Minibinder variants against a bacterial 8-oxo-dGTP diphosphatase

The binder covered a surface of bacterial 8-oxo-dGTP diphosphatase where several strands lie beside a helix near the C-terminus, mixing hydrophobic, polar and charged side chains. All structures and binding effects here were computed, and confirming them would take experiments.

Target sequence: MPESIKPHYYVAAGVITRPKKGGGCELFCARRPDKGETAKKWEFPGGKIEAGETPKQALEREIREELDTQVSVDDFIMTVEYAYRTFDLTMHVYFCTVQSGNLVLKEHSEAVWLPPERLSELDWAPADEELIRRLRATAADTASSVTAFG

Starting binder, 94 residues: SEAERLADRVIELVFERGLSPEKLRAVLAVFRRFLPAVGLSSRYHIFRFRFSFNAAKSEPEGREGFREFLAYLYARHPEATREALLSVIALAEQ

Backbone model:
């Protein structure tokens, strides 16, 4: 309540990608369960970084735990700083690729693979909104393979 | 190392100092030729590359990610990566 110190969470999140038939990319989007300030919002999977872990180690562990899946953690995307009403968030985001497993939903309520241009169809957690905007903008920039680089 | 020096110079010239639109197009054309040479020619890989490039333009932590990407490619394709980075540096310095 008013007397408690607002917690600050340090999180790693993974944008799991796969190639799309016909070219392009699809991203694994997952829906949060019905609990907490961000209940039922869409997110990229991940979780809290534990003591002694790097962000990449935390992300590998969280995806194994939440989705029964082994990923490689690839390129850094961005660090998000966001102030929710009940907590502050620092989120380190990476691209990921599935190495093994079937993305079994152990905690999330639903999931969908979407190309970047369709990400705005989902109701994203506020902390993810800038990331979504950047993913969509980059997809628009790279729509033509010949002219994508100038 | 040479890889680190080249990557640092590219980061400085392209992202910290910035490039005119004409030079940016020329630099991006170098990367367009480079990506197939290292096996990253699909629209999937082009999307991933362009995102990383844009992240480096937007914030310092994105630059570190791009440096890591270049180091990965240099380790696997040293001659092609070295040639591309030198070409980018030469274009940026014109």
């Amino acid at each position: 309540m008013p007397e408690s110190i607002k917690p600050h969470y340090y999180v790693a999140a993974g944008v799991i990608t796969r190639p799309k038939k016909g070219g392009g990319c699809e991203l694994f989007c997952a829906r949060r369960p019905d609990k907490g300030e961000t209940a039922k919002k869409w997110e990229f999977p991940g979780g809290k970084i534990e003591a002694g872990e790097t962000p990449k180690q935390a992300l590998e562990r969280e995806i194994r735990e939440e989705l029964d899946t082994q990923v490689s953690v690839d390129d850094f995307i961005m660090t998000v700083e966001y102030a929710y009403r009940t907590f502050d968030l620092t989120m380190h985001v990476y691209f990921c690729t599935v190495q093994s497993g079937n993305l079994v939903l152990k905690e999330h309520s639903e999931a969908v693979w979407l190309p970047p241009e369709r990400l705005s169809e989902l109701d994203w957690a506020p902390a993810d909104e800038e990331l979504i905007r950047r993913l969509r903008a980059t997809a628009a920039d790279t729509a033509s393979s010949v002219t994508a680089f100038g | 190392s040479e890889a680190e020096r080249l990557a640092d110079r590219v980061i400085e010239l392209v992202f910290e100092r910035g490039l005119s639109p004409e030079k940016l197009r020329a630099v991006l054309a170098v990367f367009r030729r480079f990506l197939p040479a290292v096996g990253l020619s699909s629209r999937y890989h082009i999307f991933r590359f362009r995102f990383s490039f844009n992240a480096a333009k937007s914030e310092p932590e994105g630059r570190e990610g791009f440096r890591e990407f270049l180091a990965y490619l240099y380790a696997r394709h040293p001659e092609a990566t070295r040639e591309a980075l030198l070409s980018v540096i030469a274009l940026a310095e014109q």

Each variant was made from, and compared with, the parent sequence, meaning the best design up to that point. Mutated residues always belong to the binder, and the residues they contact belong to the target.

F47I changed a helix 3 phenylalanine that lay against target C25, F95, P116, L135, T138 and A139. The variant's affinity was estimated to be lower than that of the parent sequence. No reliable bound arrangement emerged. The smaller, branched isoleucine probably could not fill this largely hydrophobic pocket as the ring had.

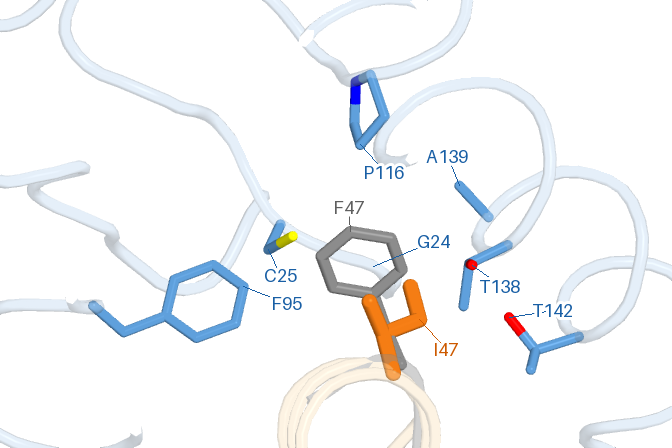
F47I near target C25, F95, P116 and T138, with the old side chain gray, the new one orange and target residues blue. Here and below, any dashes link polar atoms that lie close in one sampled model; some don't hold up in repeat predictions, and the text doesn't count them.

R48Q replaced a helix 3 arginine that formed salt bridges with target D74 and D75 and rested on F95. Per the model, it probably impaired recognition of the target. The binder could not be placed with confidence, but losing a positive charge beside the aspartates was a plausible cause.

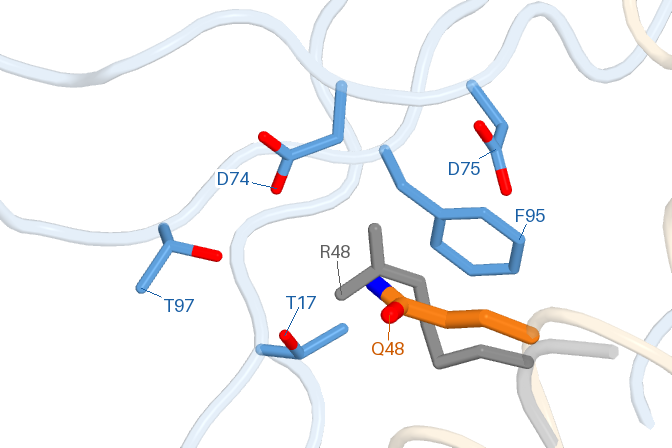
R48Q with target D74, D75 and F95.

Y72R altered a helix 4 tyrosine that had no lasting contact with the target. Binding was expected to increase greatly relative to the parent sequence. R72 formed a salt bridge with target D75, and this charge pairing likely drove the gain, although some packing shifted elsewhere. Y72R was carried forward.

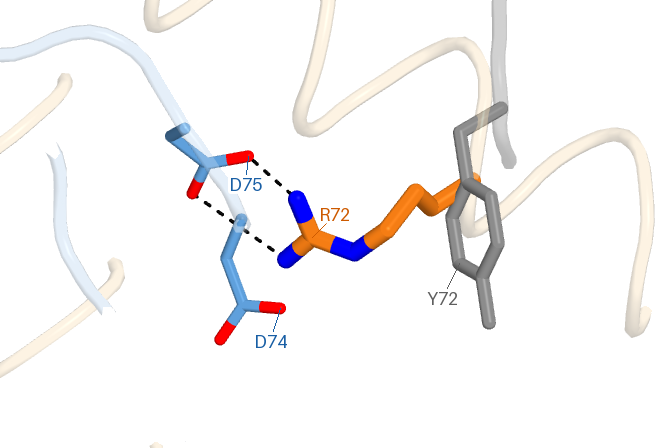
Y72R with target D74 and D75.

E61K reversed the charge of a helix 4 glutamate that touched target F76 and M78 and hydrogen-bonded to the T79 backbone. Introducing it was predicted to lower binding. K61 kept only F76, and binder N54 lost a hydrogen bond to target D141. Lysine's side chain cannot accept a hydrogen bond as glutamate's does, which may explain the drop.

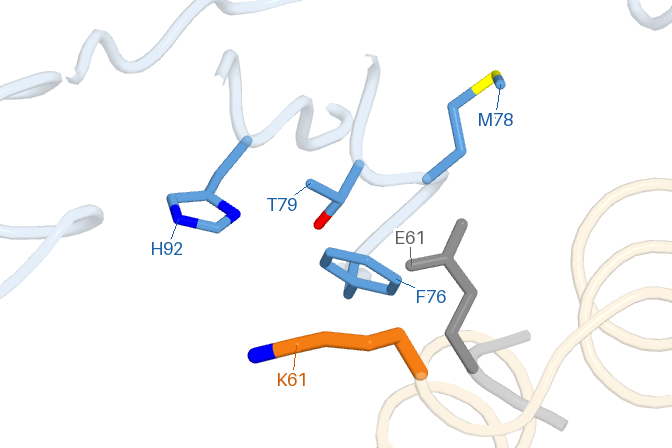
E61K with target F76, M78 and T79.

S58R lengthened a helix 3 serine that made no steady contact. Computed affinity came out higher than for the parent sequence, and the mutation was kept. R58 lay against target R134, while binder R43 regained target G24 and binder E61 gained a hydrogen bond to T79. The added contacts may have outweighed repulsion between the arginines.

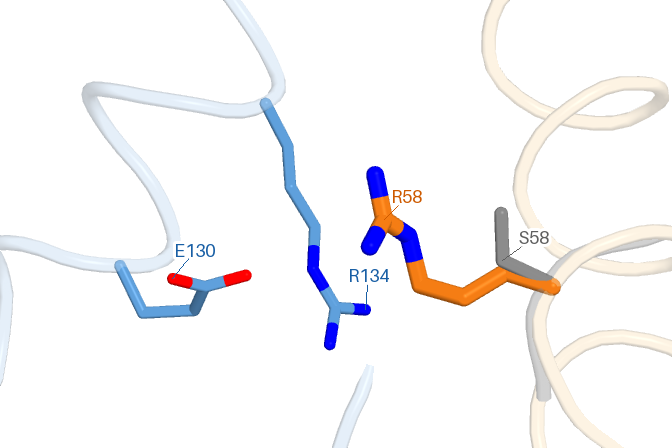
S58R with target E130 and R134.

F51V+G65S+F69K changed helices 3 and 4 together. F51 had contacted target I77, F95, R134, L135 and T138, while G65 grazed D75 and F76, and F69 grazed D75. The predicted verdict was improved binding, and all three mutations entered the parent sequence. V51 kept the ring's partners except R134, S65 hydrogen-bonded to the F76 backbone, and K69 formed a salt bridge with D75 as binder R48 lost its own. The new polar contacts plausibly helped, but no mutation could be credited alone.

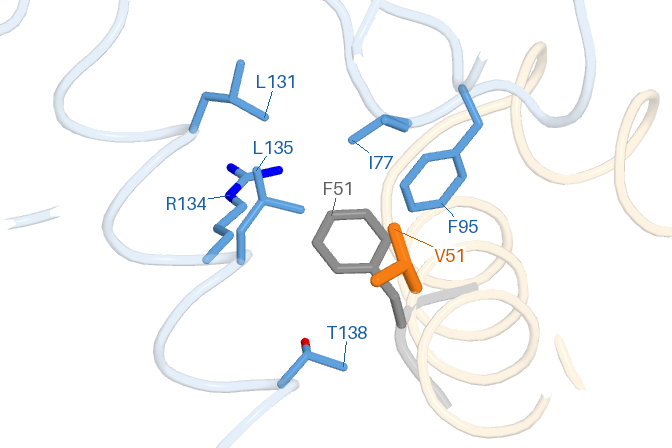
F51V with target I77, F95, L135 and T138.

Y44L+R58P+E59D altered helix 3 and the following loop. Y44 had hydrogen-bonded to target T17 and touched R18, P19 and C25, and R58 had leaned on R134. E59 had touched F76 and M78 and hydrogen-bonded to T79. Affinity was estimated to be far lower than that of the parent sequence. L44 lost the hydrogen bond and R18, P58 made no stable contact, and D59 reached only F76. Shorter side chains and a proline in the helix could each have contributed.

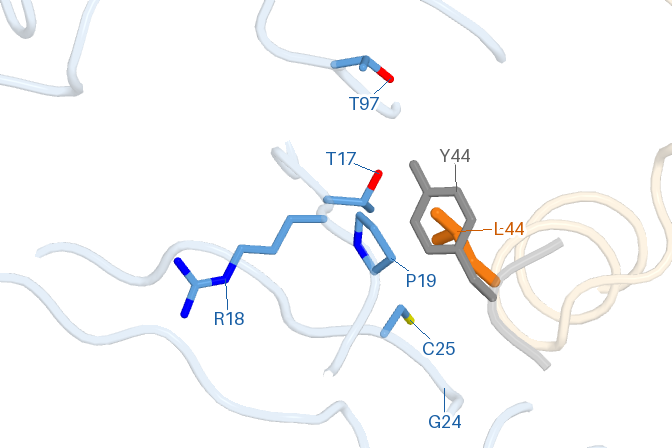
Y44L with target T17, R18, P19 and C25.

P36I+Y44V+F47M changed a helix 2 proline with no steady contact, the tyrosine on target T17, and the phenylalanine in the pocket. Per the model, recognition probably suffered. I36 found no partner, V44 touched only C25, and M47 lost P116, L135 and T138. Poorer pocket filling would agree with F47I, though the effects were not separated here.

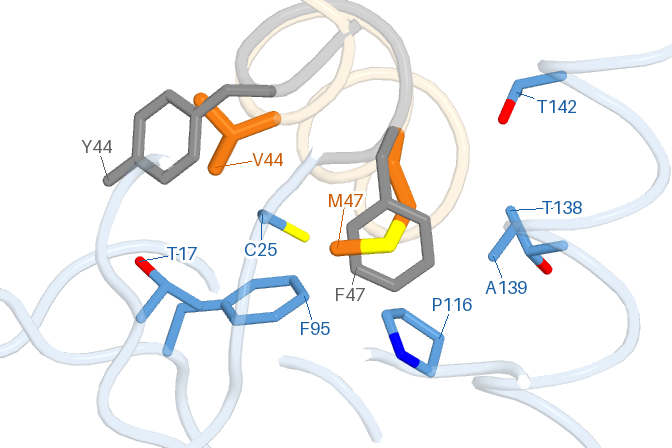
F47M and Y44V with target T17, C25, F95 and P116.

R58P alone replaced the arginine beside target R134. Binding was expected to decrease relative to the parent sequence. P58 only brushed R134, and binder E59 lost target M78. Proline lacks a backbone amide hydrogen and may have distorted the end of helix 3. The loss was smaller than with Y44L+R58P+E59D, suggesting that at least one of those other mutations had also cost something.

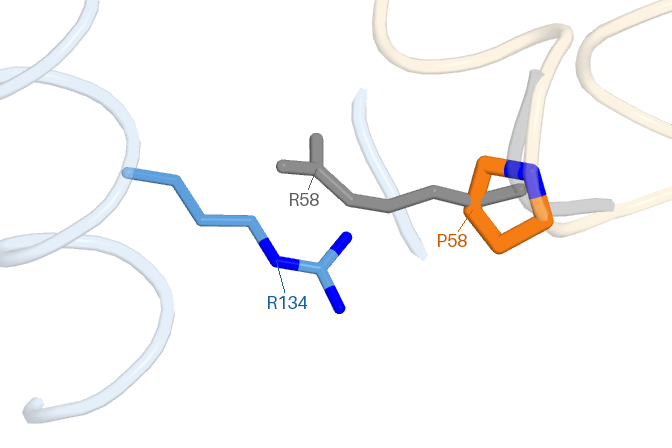
R58P with target R134.

R48G+R50Y+G62M replaced two helix 3 arginines and a helix 4 glycine. R48 had hydrogen-bonded to target T17 and T97, rested on F95 and paired with D74. R50 had touched T138 and T142, and G62 had grazed F76. Introducing the set was predicted to lower binding sharply, and no dependable complex was obtained. Given R48Q, losing R48 was a likely contributor, though the other changes may have added to it.

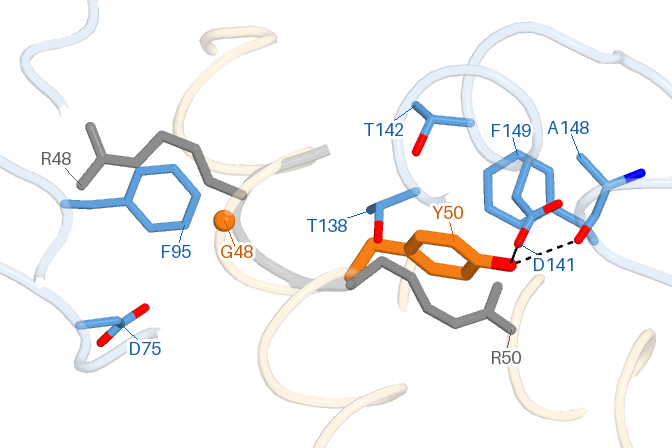
R50Y and R48G with target D75, F95, T138 and T142.

R58E reversed the charge of the residue lying against target R134. Computed affinity was similar to that of the parent sequence, which was retained. E58 hardly touched R134, so relief from repulsion may have offset the lost packing.

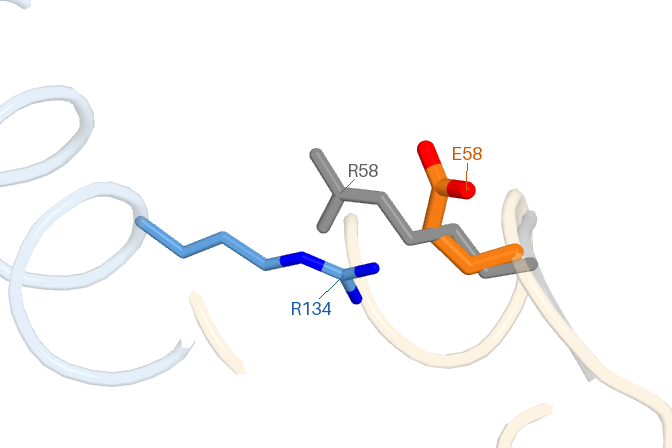
R58E with target R134.

R58D put a shorter acid in place of the same arginine. The predicted verdict was unchanged binding, and the mutation was not kept. D58 formed a salt bridge with target R134, but the pairing may have gained little over interactions with water.

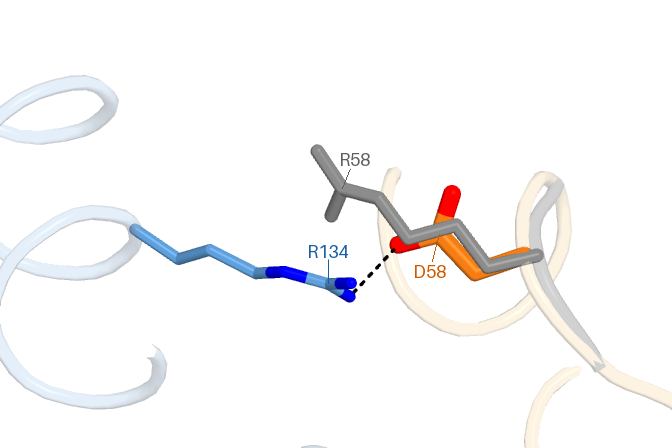
R58D with target R134.

P36W+Y44I+R50A changed the noncontacting proline, the tyrosine bonded to target T17, and the arginine on T138 and T142. Affinity was estimated to be close to that of the parent sequence, which stayed in place. W36 made no lasting contact, I44 lay against R18, P19 and C25, and A50 touched F149. Unless the mutations compensated for one another, neither the tyrosine's hydrogen bond nor R50 was essential.

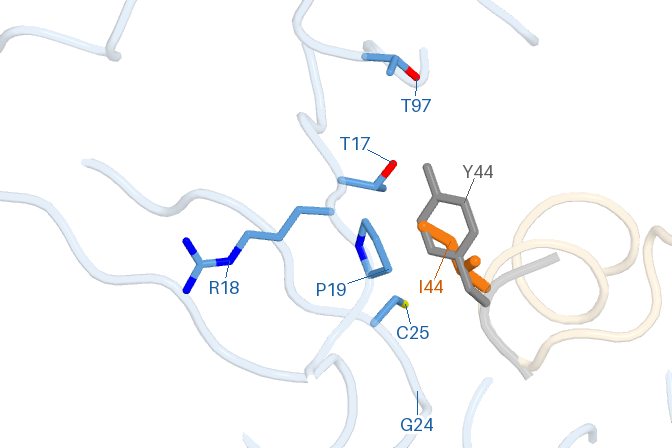
Y44I with target T17, R18, P19 and C25.

R50W placed a bulky ring where arginine had met target T138 and T142. Per the model, it probably left recognition intact, and it was not adopted. W50 only skimmed those threonines, again suggesting that this position contributed little.

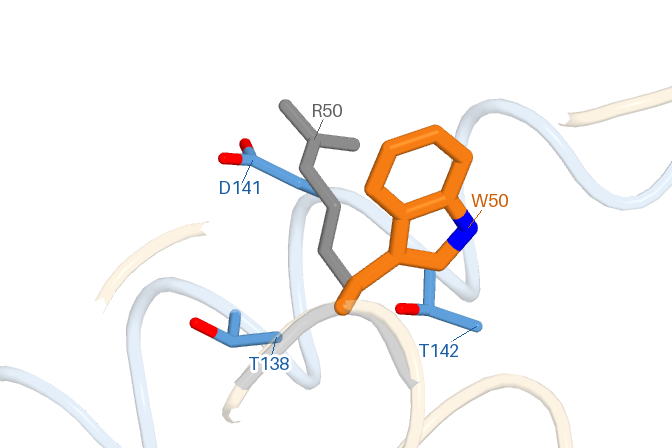
R50W with target T138, D141 and T142.

R58Q removed the charge next to target R134. Binding was expected to stay level with the parent sequence, so R58 remained. Q58 still rested on R134. With arginine, glutamate, aspartate and glutamine faring alike, charge seemed unimportant here, and the contacts did not fully explain the earlier gain over serine.

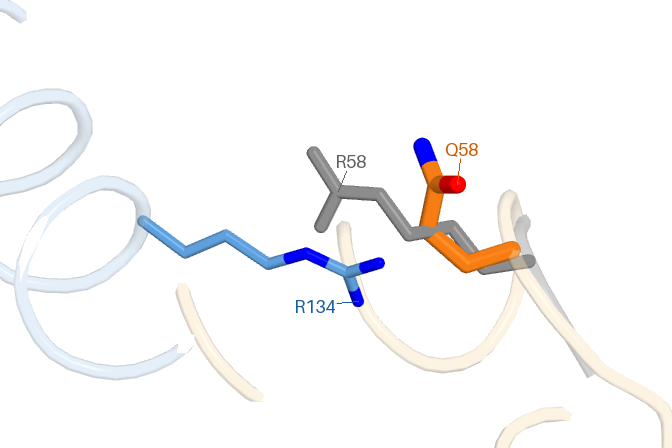
R58Q with target R134.

R43W replaced a helix 3 arginine that touched target G24 and V146. Introducing it was predicted to leave binding about the same, and it was not carried forward. W43 spread across G24, C25, P116, A139 and T142. The contacts did not show why this wider coverage brought no benefit.

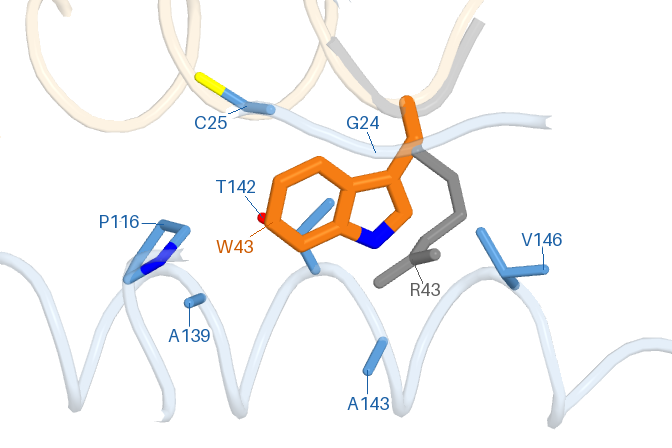
R43W with target G24, C25, P116 and V146.

R33K exchanged basic residues at a helix 2 position that grazed target G150. Computed affinity was similar, and the parent sequence stood. K33 had no persistent contact, so the original touch was probably worth little.

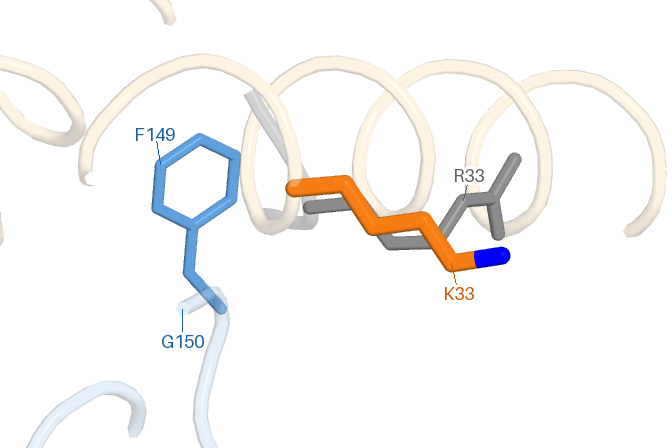
R33K with target F149 and G150.

A55V enlarged a helix 3 alanine seated against target F76 and I77. The predicted verdict was reduced binding. V55 kept those partners, but binder V51 lost I77, and binder E59 lost M78 and its hydrogen bond to the T79 backbone. Despite new contacts with target D75 elsewhere, the extra bulk probably pushed neighbouring residues off the surface.

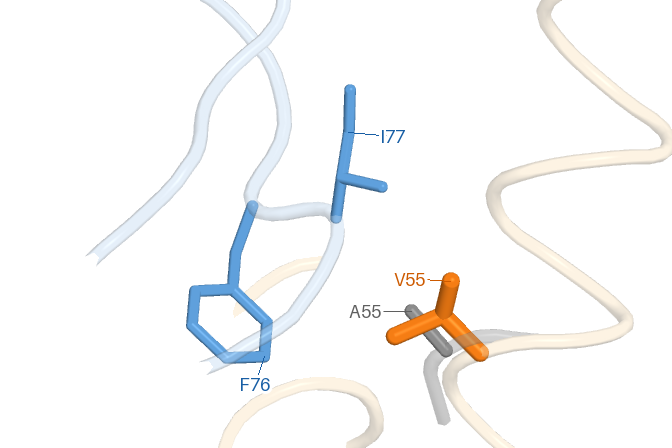
A55V with target F76 and I77.

The best design overall carried F51V+S58R+G65S+F69K+Y72R. It had a confidently modelled interface and was predicted to bind far better than the starting binder.

Final sequence: SEAERLADRVIELVFERGLSPEKLRAVLAVFRRFLPAVGLSSRYHIFRFRVSFNAAKREPEGRESFREKLARLYARHPEATREALLSVIALAEQ

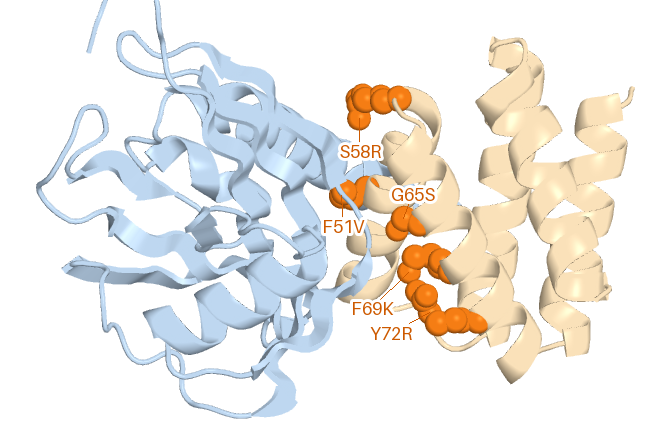
The final complex, with the target pale blue, the binder pale orange and side chains that differ from the start as orange spheres.

For this target, the predictions favored a helix 3 with phenylalanine at 47 in the hydrophobic pocket, arginine at 48 beside target D74, and a small residue at 55. On helix 4 they favored arginine at 72, facing target D75, and glutamate over lysine at 61. Binder V51, S65 and K69 were favored as a set, and binder E59 seemed worth keeping for its bonds to target T79, although it was never changed alone.

Binder position 58 accepted polar side chains larger than serine whatever their charge, 43 and 50 tolerated substitution, and 44 accepted isoleucine in one combination. The predictions argued against shrinking binder F47, removing the charge at 48, reversing it at 61, adding bulk at 55, or placing proline at 58.